The surface this nanobody covers on a Pseudomonas CdiI immunity protein domain-containing protein is built from helices, neighbouring loops and the very start of the chain. It mixes aromatic and aliphatic side chains with charges of both signs.

The target sequence: MKRNPEYFVLRGLLFLFDIENTRDDEREKTIVSKNVNDKEELTELFEVLMRPEFLSYTEPERQWCIDTLKYYLEVGDDFDAVFKKITTYFDEDVADQRQFMQVLLECLVKYQLEVSKD

The starting nanobody: QVQLQESGGGLVQAGGSLRLSCAASGSISSLNQVGWYRQAPGKLRELVAAIVFKRYQYYADSVKGRFTISRDNAKNTVYLQMNSLKAEDTAVYYCNAAQFTGYSDTEYWGQGTQVTVSS

The two are predicted to dock like this:
Amino acid sequence: MKRNPEYFVLRGLLFLFDIENTRDDEREKTIVSKNVNDKEELTELFEVLMRPEFLSYTEPERQWCIDTLKYYLEVGDDFDAVFKKITTYFDEDVADQRQFMQVLLECLVKYQLEVSKD
Amino acid sequence: QVQLQESGGGLVQAGGSLRLSCAASGSISSLNQVGWYRQAPGKLRELVAAIVFKRYQYYADSVKGRFTISRDNAKNTVYLQMNSLKAEDTAVYYCNAAQFTGYSDTEYWGQGTQVTVSS
């Protein structure tokens, strides 16, 4: 098996926000406190919750996540296969799924570059 | 370098349960992905369940809520607990694992174990 782009890779990244994740009152409060449809607030949410999780992955796993996001964005995917399969703590539904994923990609690339400089 | 061997397959009536085991000849704690695929005659092999990113458990829609993947790193064994089995679960089940390196990925496959669900 190669590290192929797969929808489950993206669902794995978003599992952090999924109601089926282990219970954590502070994480859940943080999630509901941000408007995921506001780019600045979404970026802040990713900084607080996604960054530590993503950096705990091995470097090849991090690259697999980034490559998967790039692939689906490049081919014009609408990400319905991802979002319709998860239920999140987000206070509002994600209105523009492609924009959400573009912000996520930008953040992950930034985090990857920052860890590489260390 | 890792060899995988499945066991626990067999014939079971619909609604029944089976637990598949996958014994590894080496440590599974360093593997980036462990999982189960299945292939029914005349169909493509499909991913049934996997553990990735250390702990994220993926399930195909057709088995979600009925199957549970787990692993025991001390025993170097991966499990698939299959409950509420249906005829459409009939297939050969393959254990699969992957180790990702910086320049090359290594993939391991078991030989498969038959699961047959009768009505």

Numbering runs sequentially along each chain rather than following an antibody scheme. Every structure and shift in binding here is computed, with nothing measured in a lab. Each mutant is made from, and compared with, the current lead, initially the starting nanobody.

Q: What happens with aspartate in place of both Gln33 in CDR1 and Tyr56 in CDR2?

A: The modelled interaction gets far weaker, and no reliable binding pose emerges. Gln33 only grazed the target, while Tyr56 lay against target Arg11, Gly12 and Phe15. Losing that ring is a plausible cost, though either change could be responsible.

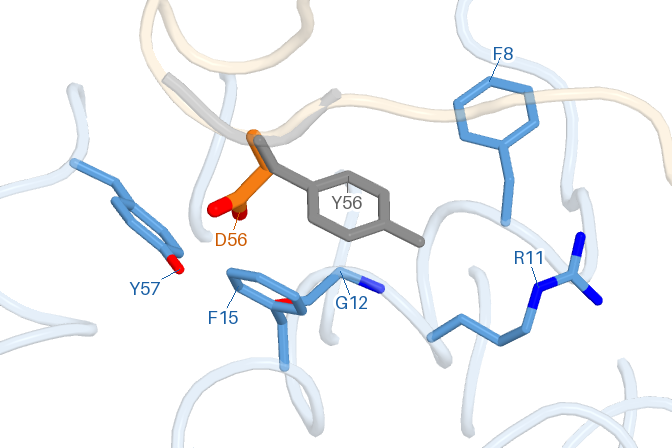
Aspartate in place of Tyr56, laid onto the earlier pose near target Arg11 and Phe15, with the old side chain gray, the new one orange and target residues blue. The close-ups each come from a single predicted structure, whose polar contacts are dashed; a bond that most other predictions lack is treated as absent in the text.

Q: How about tyrosine in place of Phe53 in CDR2, with isoleucine in place of Phe100 in CDR3?

A: This mutant is expected to be a much weaker binder and cannot be placed with confidence. Phe53 nestled among target Val9, Tyr57, Glu61, Trp64 and Cys65, while Phe100 met target Arg3, Pro60, Glu61 and Trp64. Both patches are disturbed at once.

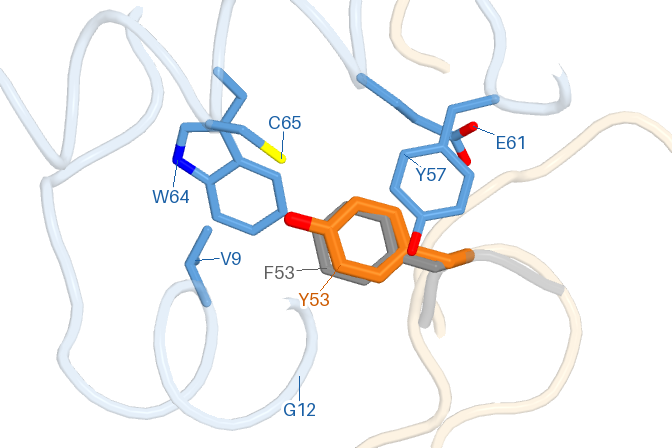
Tyrosine in place of Phe53, among target Val9, Tyr57 and Trp64.

Q: What about tryptophan in place of both Gln33 and CDR3's Ala98?

A: The modelled interaction weakens. Trp33 reaches target Phe8 and Trp98 rests on target Met1, but binder Phe53 loses target Val9 and Trp64, and binder Glu107 loses its hydrogen bond to that methionine's backbone. The added bulk may displace existing contacts.

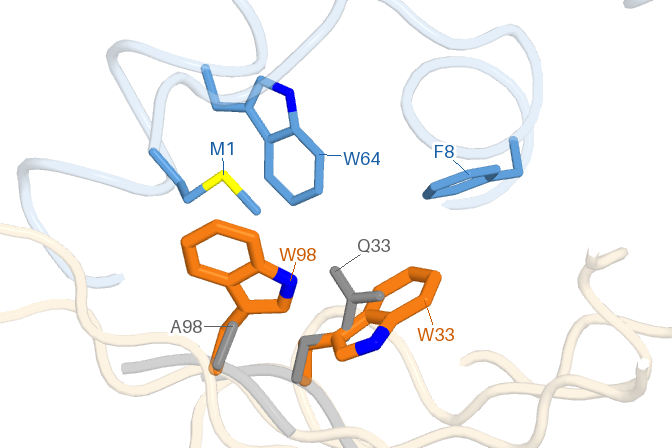
Tryptophans in place of Gln33 and Ala98, with target Met1, Phe8 and Trp64.

Q: And tyrosine in place of Phe53, with glutamine in place of Arg55?

A: Predicted binding is far weaker, with no dependable pose. Glutamine lacks the charge that paired Arg55 with target Glu53, and tyrosine brings a hydroxyl into largely nonpolar surroundings. Either could hurt.

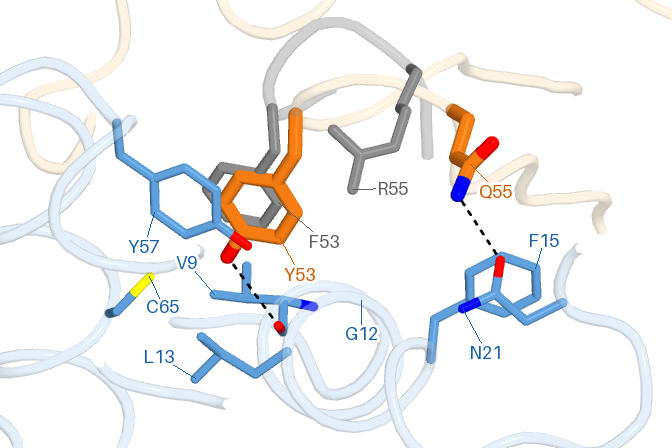
Tyrosine in place of Phe53 and glutamine in place of Arg55, near target Phe15, Asn21 and Tyr57.

Q: What does histidine in place of Asn32 in CDR1 do?

A: It greatly weakens the modelled interaction, leaving the pose uncertain. Asn32 hydrogen-bonded to target Glu61, and the larger ring may not fit that geometry.

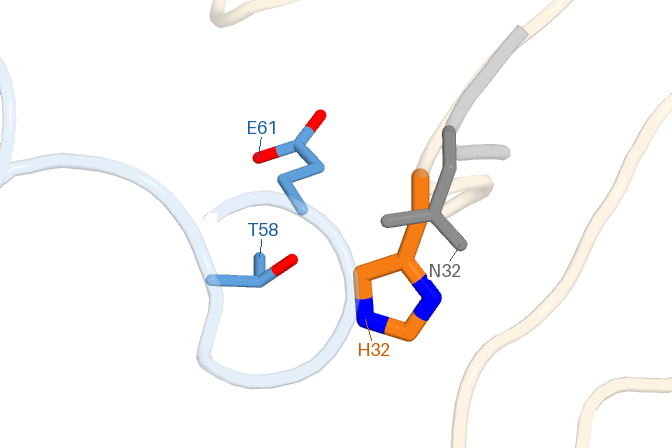
Histidine in place of Asn32, beside target Thr58 and Glu61.

Q: What does glutamate in place of Tyr58 in CDR2 do?

A: The modelled interaction gets far stronger, and this mutant becomes the current lead. Glu58 keeps tyrosine's contact with target Phe8 and adds salt bridges to target Arg11 and Lys85, so an acid appears to suit this positive patch. Binder Arg55 also gains a hydrogen bond to target Asn21.

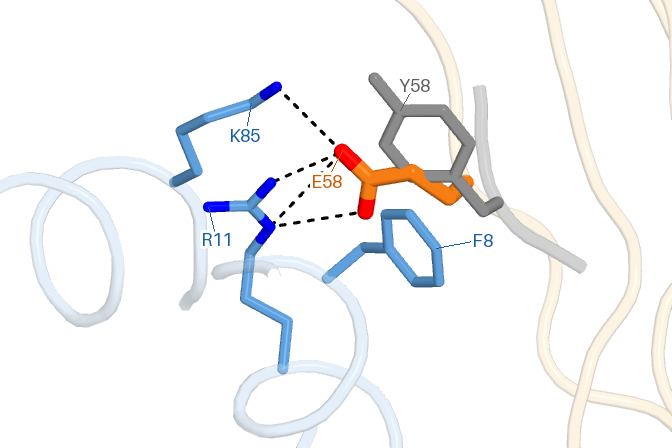
Glutamate in place of Tyr58, with target Phe8, Arg11 and Lys85.

Q: How about serine in place of Asn32 and leucine in place of Phe100?

A: A much weaker binder is expected. Ser32 still hydrogen-bonds to target Glu61, Leu100 keeps the ring's partners, and binder Gln33 and Glu107 gain polar links to target Arg3. The contacts do not explain the drop.

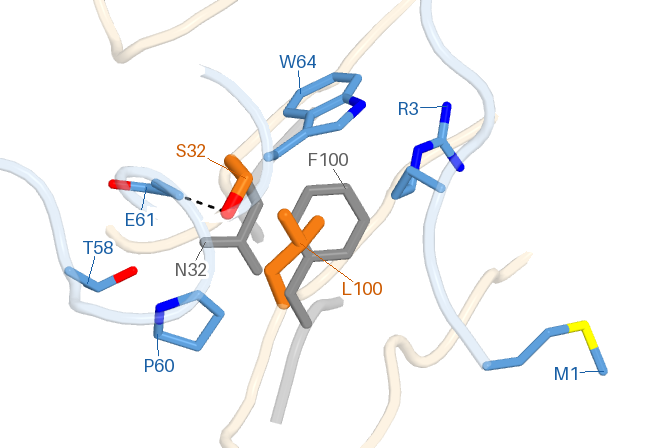
Serine in place of Asn32 and leucine in place of Phe100, near target Arg3, Glu61 and Trp64.

Q: What follows from glutamate in place of Asp105 in CDR3?

A: The modelled interaction gets much weaker. The salt bridge to target Arg3 survives, but binder Phe100 slips off target Trp64 while new contacts form elsewhere. The longer acid may shift the loop in this particular design.

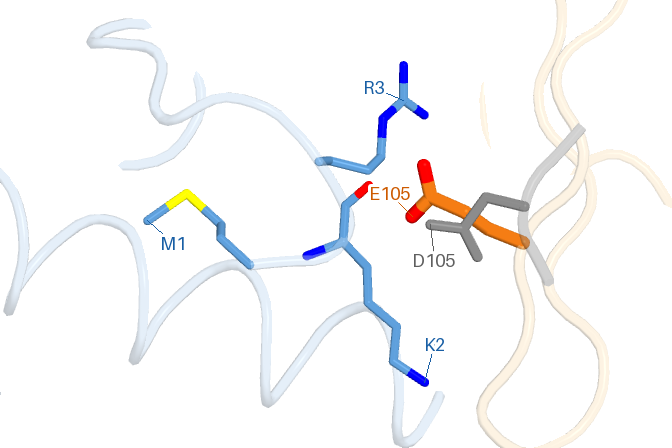
Glutamate in place of Asp105, beside target Met1, Lys2 and Arg3.

Q: What about leucine in place of Phe100 and serine in place of Thr101?

A: This mutant is expected to bind more weakly. Leu100 keeps target Arg3 and Trp64 but loses Pro60 and Glu61, perhaps because it offers less surface than a ring. Thr101 had no steady contact, and Ser101 only brushes target Pro60.

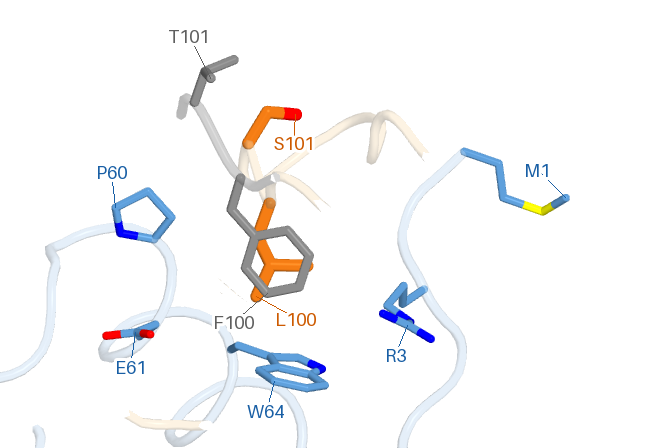
Leucine in place of Phe100 and serine in place of Thr101, near target Pro60 and Trp64.

Q: And serine in place of Asn32, with glutamate in place of Asp105?

A: Modelled binding weakens sharply. The hydrogen bond to target Glu61 and the salt bridge to target Arg3 both persist, and Ser32 even reaches target Trp64, so the contacts offer no clear cause.

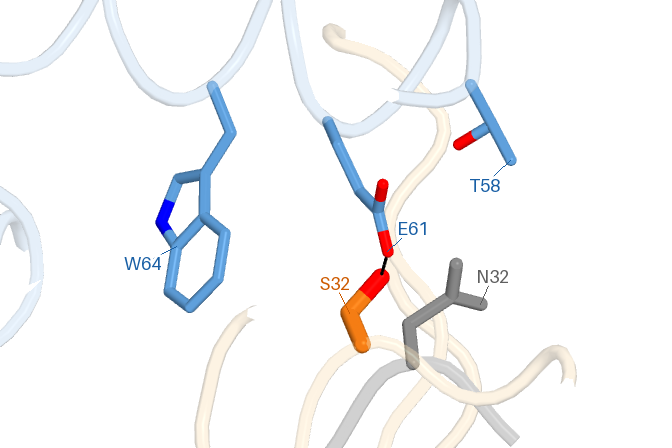
Serine in place of Asn32, with target Thr58, Glu61 and Trp64.

Q: What happens with leucine in place of Phe53 and aspartate in place of CDR3's Thr106?

A: The modelled interaction gets stronger, and both changes enter the current lead. Leu53 gives up target Glu61 but keeps the ring's other partners, while binder Lys54 gains a hydrogen bond to target Ser56. Position 106 has no steady contact before or after. Leucine may fit this pocket more comfortably, but the credit cannot be divided.

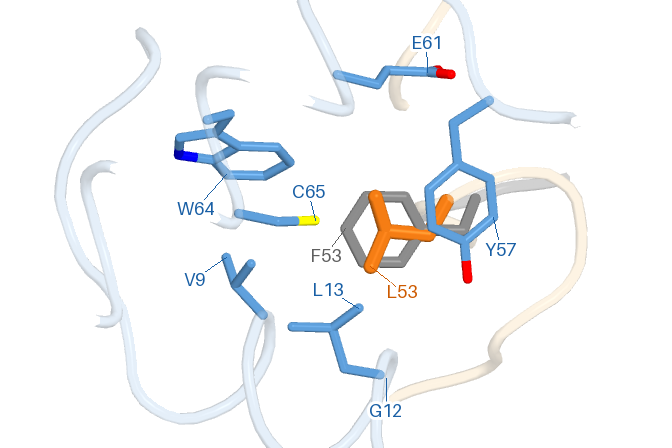
Leucine in place of Phe53, among target Val9, Tyr57, Trp64 and Cys65.

Q: How about phenylalanine in place of Leu53, with leucine in place of Phe100?

A: The mutant is expected to be a far weaker binder. Phe53 regains target Glu61, but Leu100 loses target Pro60, and the hydrogen bond from binder Lys54 to target Ser56 disappears. The two hydrophobic sites seem to prefer different shapes.

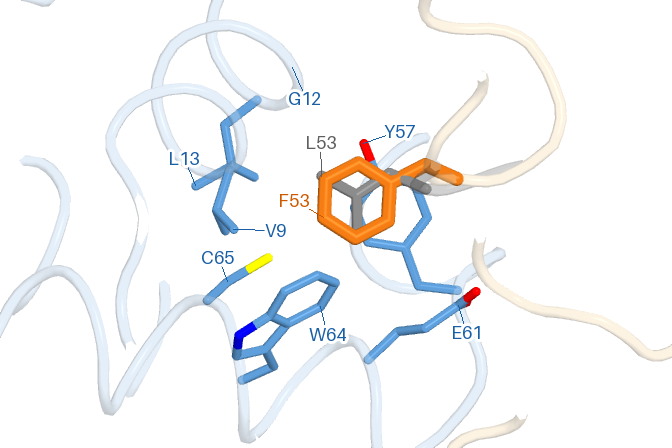
Phenylalanine in place of Leu53, among target Tyr57, Glu61 and Trp64.

Q: What does proline in place of Asn96, at the base of CDR3, do?

A: The modelled interaction becomes far weaker. Neither residue steadily touches the target, yet contacts rearrange: binder Asn32 loses its hydrogen bond to target Glu61, and framework Lys64 its salt bridge to target Glu20. Proline restricts the backbone and lacks an amide hydrogen, so it may distort the support for the loops.

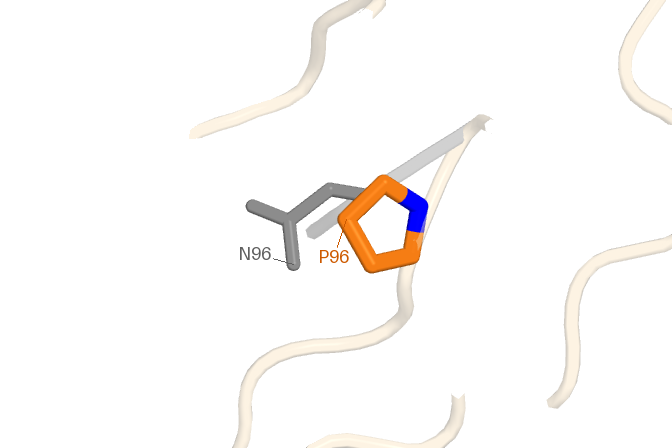
Proline in place of Asn96, with the old binder laid onto the new pose.

Q: How does glutamate in place of Asp105 fare in the current lead?

A: Predicted binding is about unchanged, and the change is not kept. Glu105 touches target Arg3 without the salt bridge, binder Arg55 gains target Phe15, and binder Leu53 loses target Val9. This time binder Phe100 holds on to target Trp64, which may explain the milder result.

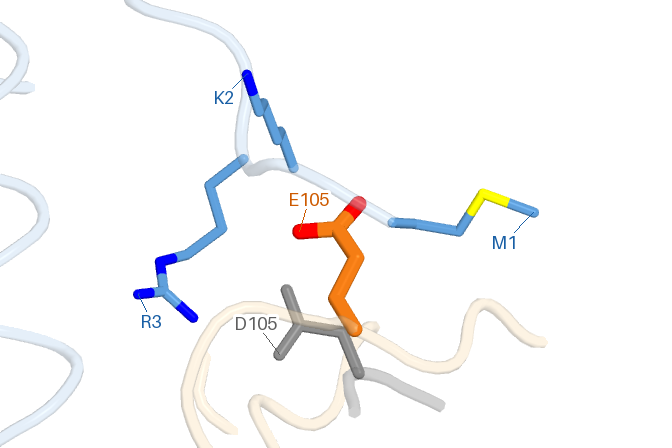
Glutamate in place of Asp105, near target Met1, Lys2 and Arg3.

Q: What about leucine in place of both Gln99 and Phe100?

A: A weaker binder is expected. Position 99 makes no lasting contact either way, Leu100 loses target Glu61, and binder Leu53 loses target Val9. The missing ring is again a suspect.

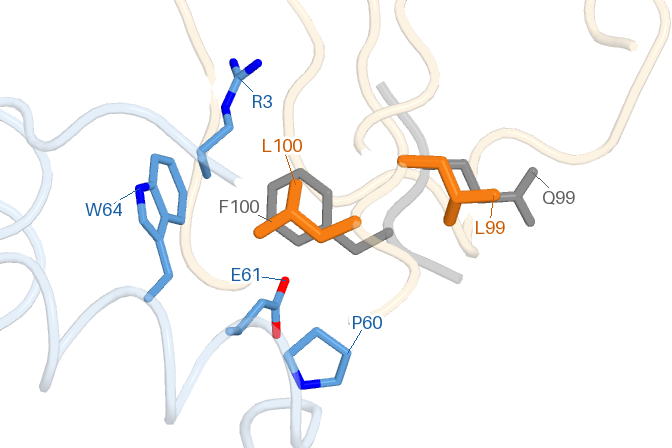
Leucines in place of Gln99 and Phe100, near target Arg3, Pro60 and Trp64.

Q: And leucine in place of Ala98, with aspartate in place of Gly102 in CDR3?

A: The modelled interaction strengthens, and both changes are kept. Leu98 reaches target Lys2, which alanine did not, while position 102 still has no steady partner. Binder Glu107, Leu53 and Arg55 pick up target Lys2, Glu61 and Phe15 respectively, though binder Phe100 loses Glu61. Leucine against lysine's hydrocarbon stem may help, but the aspartate could contribute too.

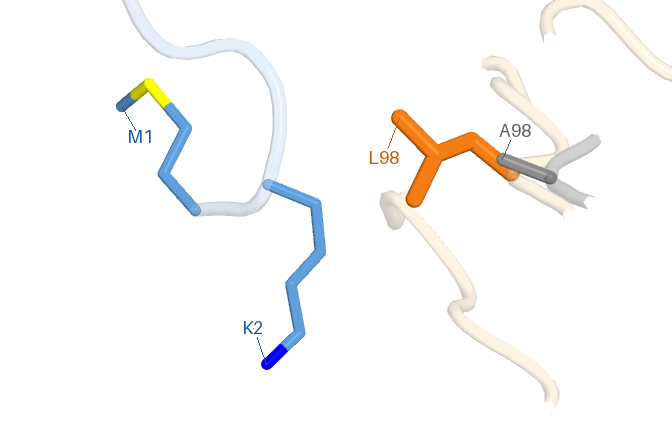
Leucine in place of Ala98, beside target Met1 and Lys2.

Q: What happens with asparagine in place of Tyr56 and valine in place of Glu58?

A: The modelled interaction gets far weaker. Asn56 hydrogen-bonds to the target's Tyr57 and Gly12 backbone but leaves its Arg11. Val58 touches target Phe8 and Arg11 yet cannot form a salt bridge, and binder Lys64 loses its own with target Glu20. The new hydrogen bonds apparently do not repay these losses.

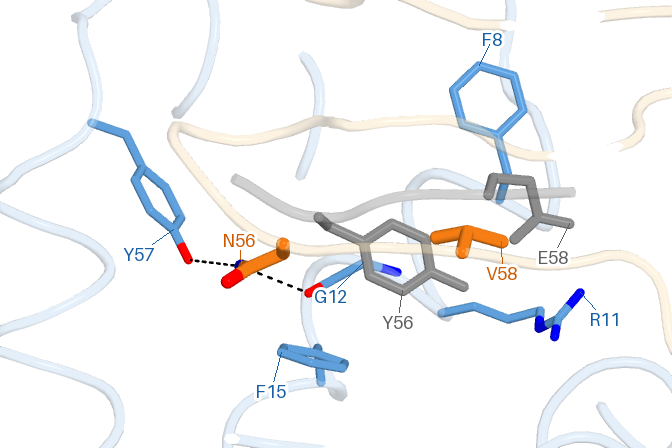
Asparagine in place of Tyr56 and valine in place of Glu58, near target Phe8, Arg11 and Tyr57.

The best design overall carries Leu53, Glu58, Leu98, Asp102 and Asp106. Its interface is confidently predicted, and it is expected to be a far stronger binder than the starting nanobody.

Its sequence: QVQLQESGGGLVQAGGSLRLSCAASGSISSLNQVGWYRQAPGKLRELVAAIVLKRYQEYADSVKGRFTISRDNAKNTVYLQMNSLKAEDTAVYYCNALQFTDYSDDEYWGQGTQVTVSS

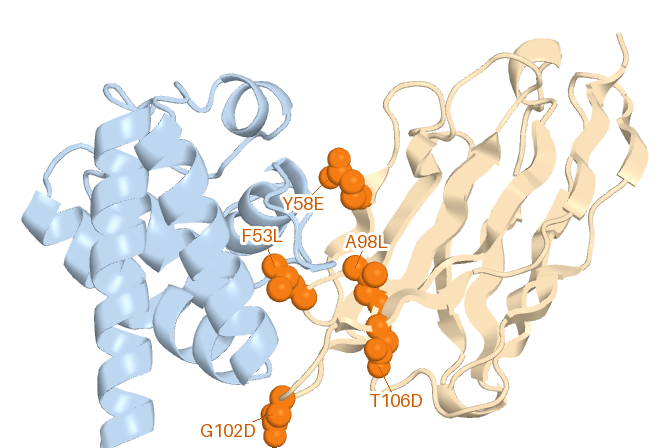
The final complex, with the target pale blue, the binder pale orange and side chains that differ from the start as orange spheres.

The predictions most clearly favor an acid at binder position 58, facing target Arg11. They also favor leucine at 53 against target Tyr57 and Cys65, tyrosine at 56 over target Phe15, leucine at 98 beside target Lys2, and phenylalanine at 100 on target Pro60 and Trp64, although each of these preferences rests on paired changes.

Around that packing, the favored binder keeps Asn32 for target Glu61, Arg55 for target Glu53, and acids at 105 and 107 for target Arg3 and Lys2. The predictions argue against histidine at 32, proline at 96, paired tryptophans at 33 and 98, and, less certainly, tyrosine at 53 or giving up the rings at 56 and 100.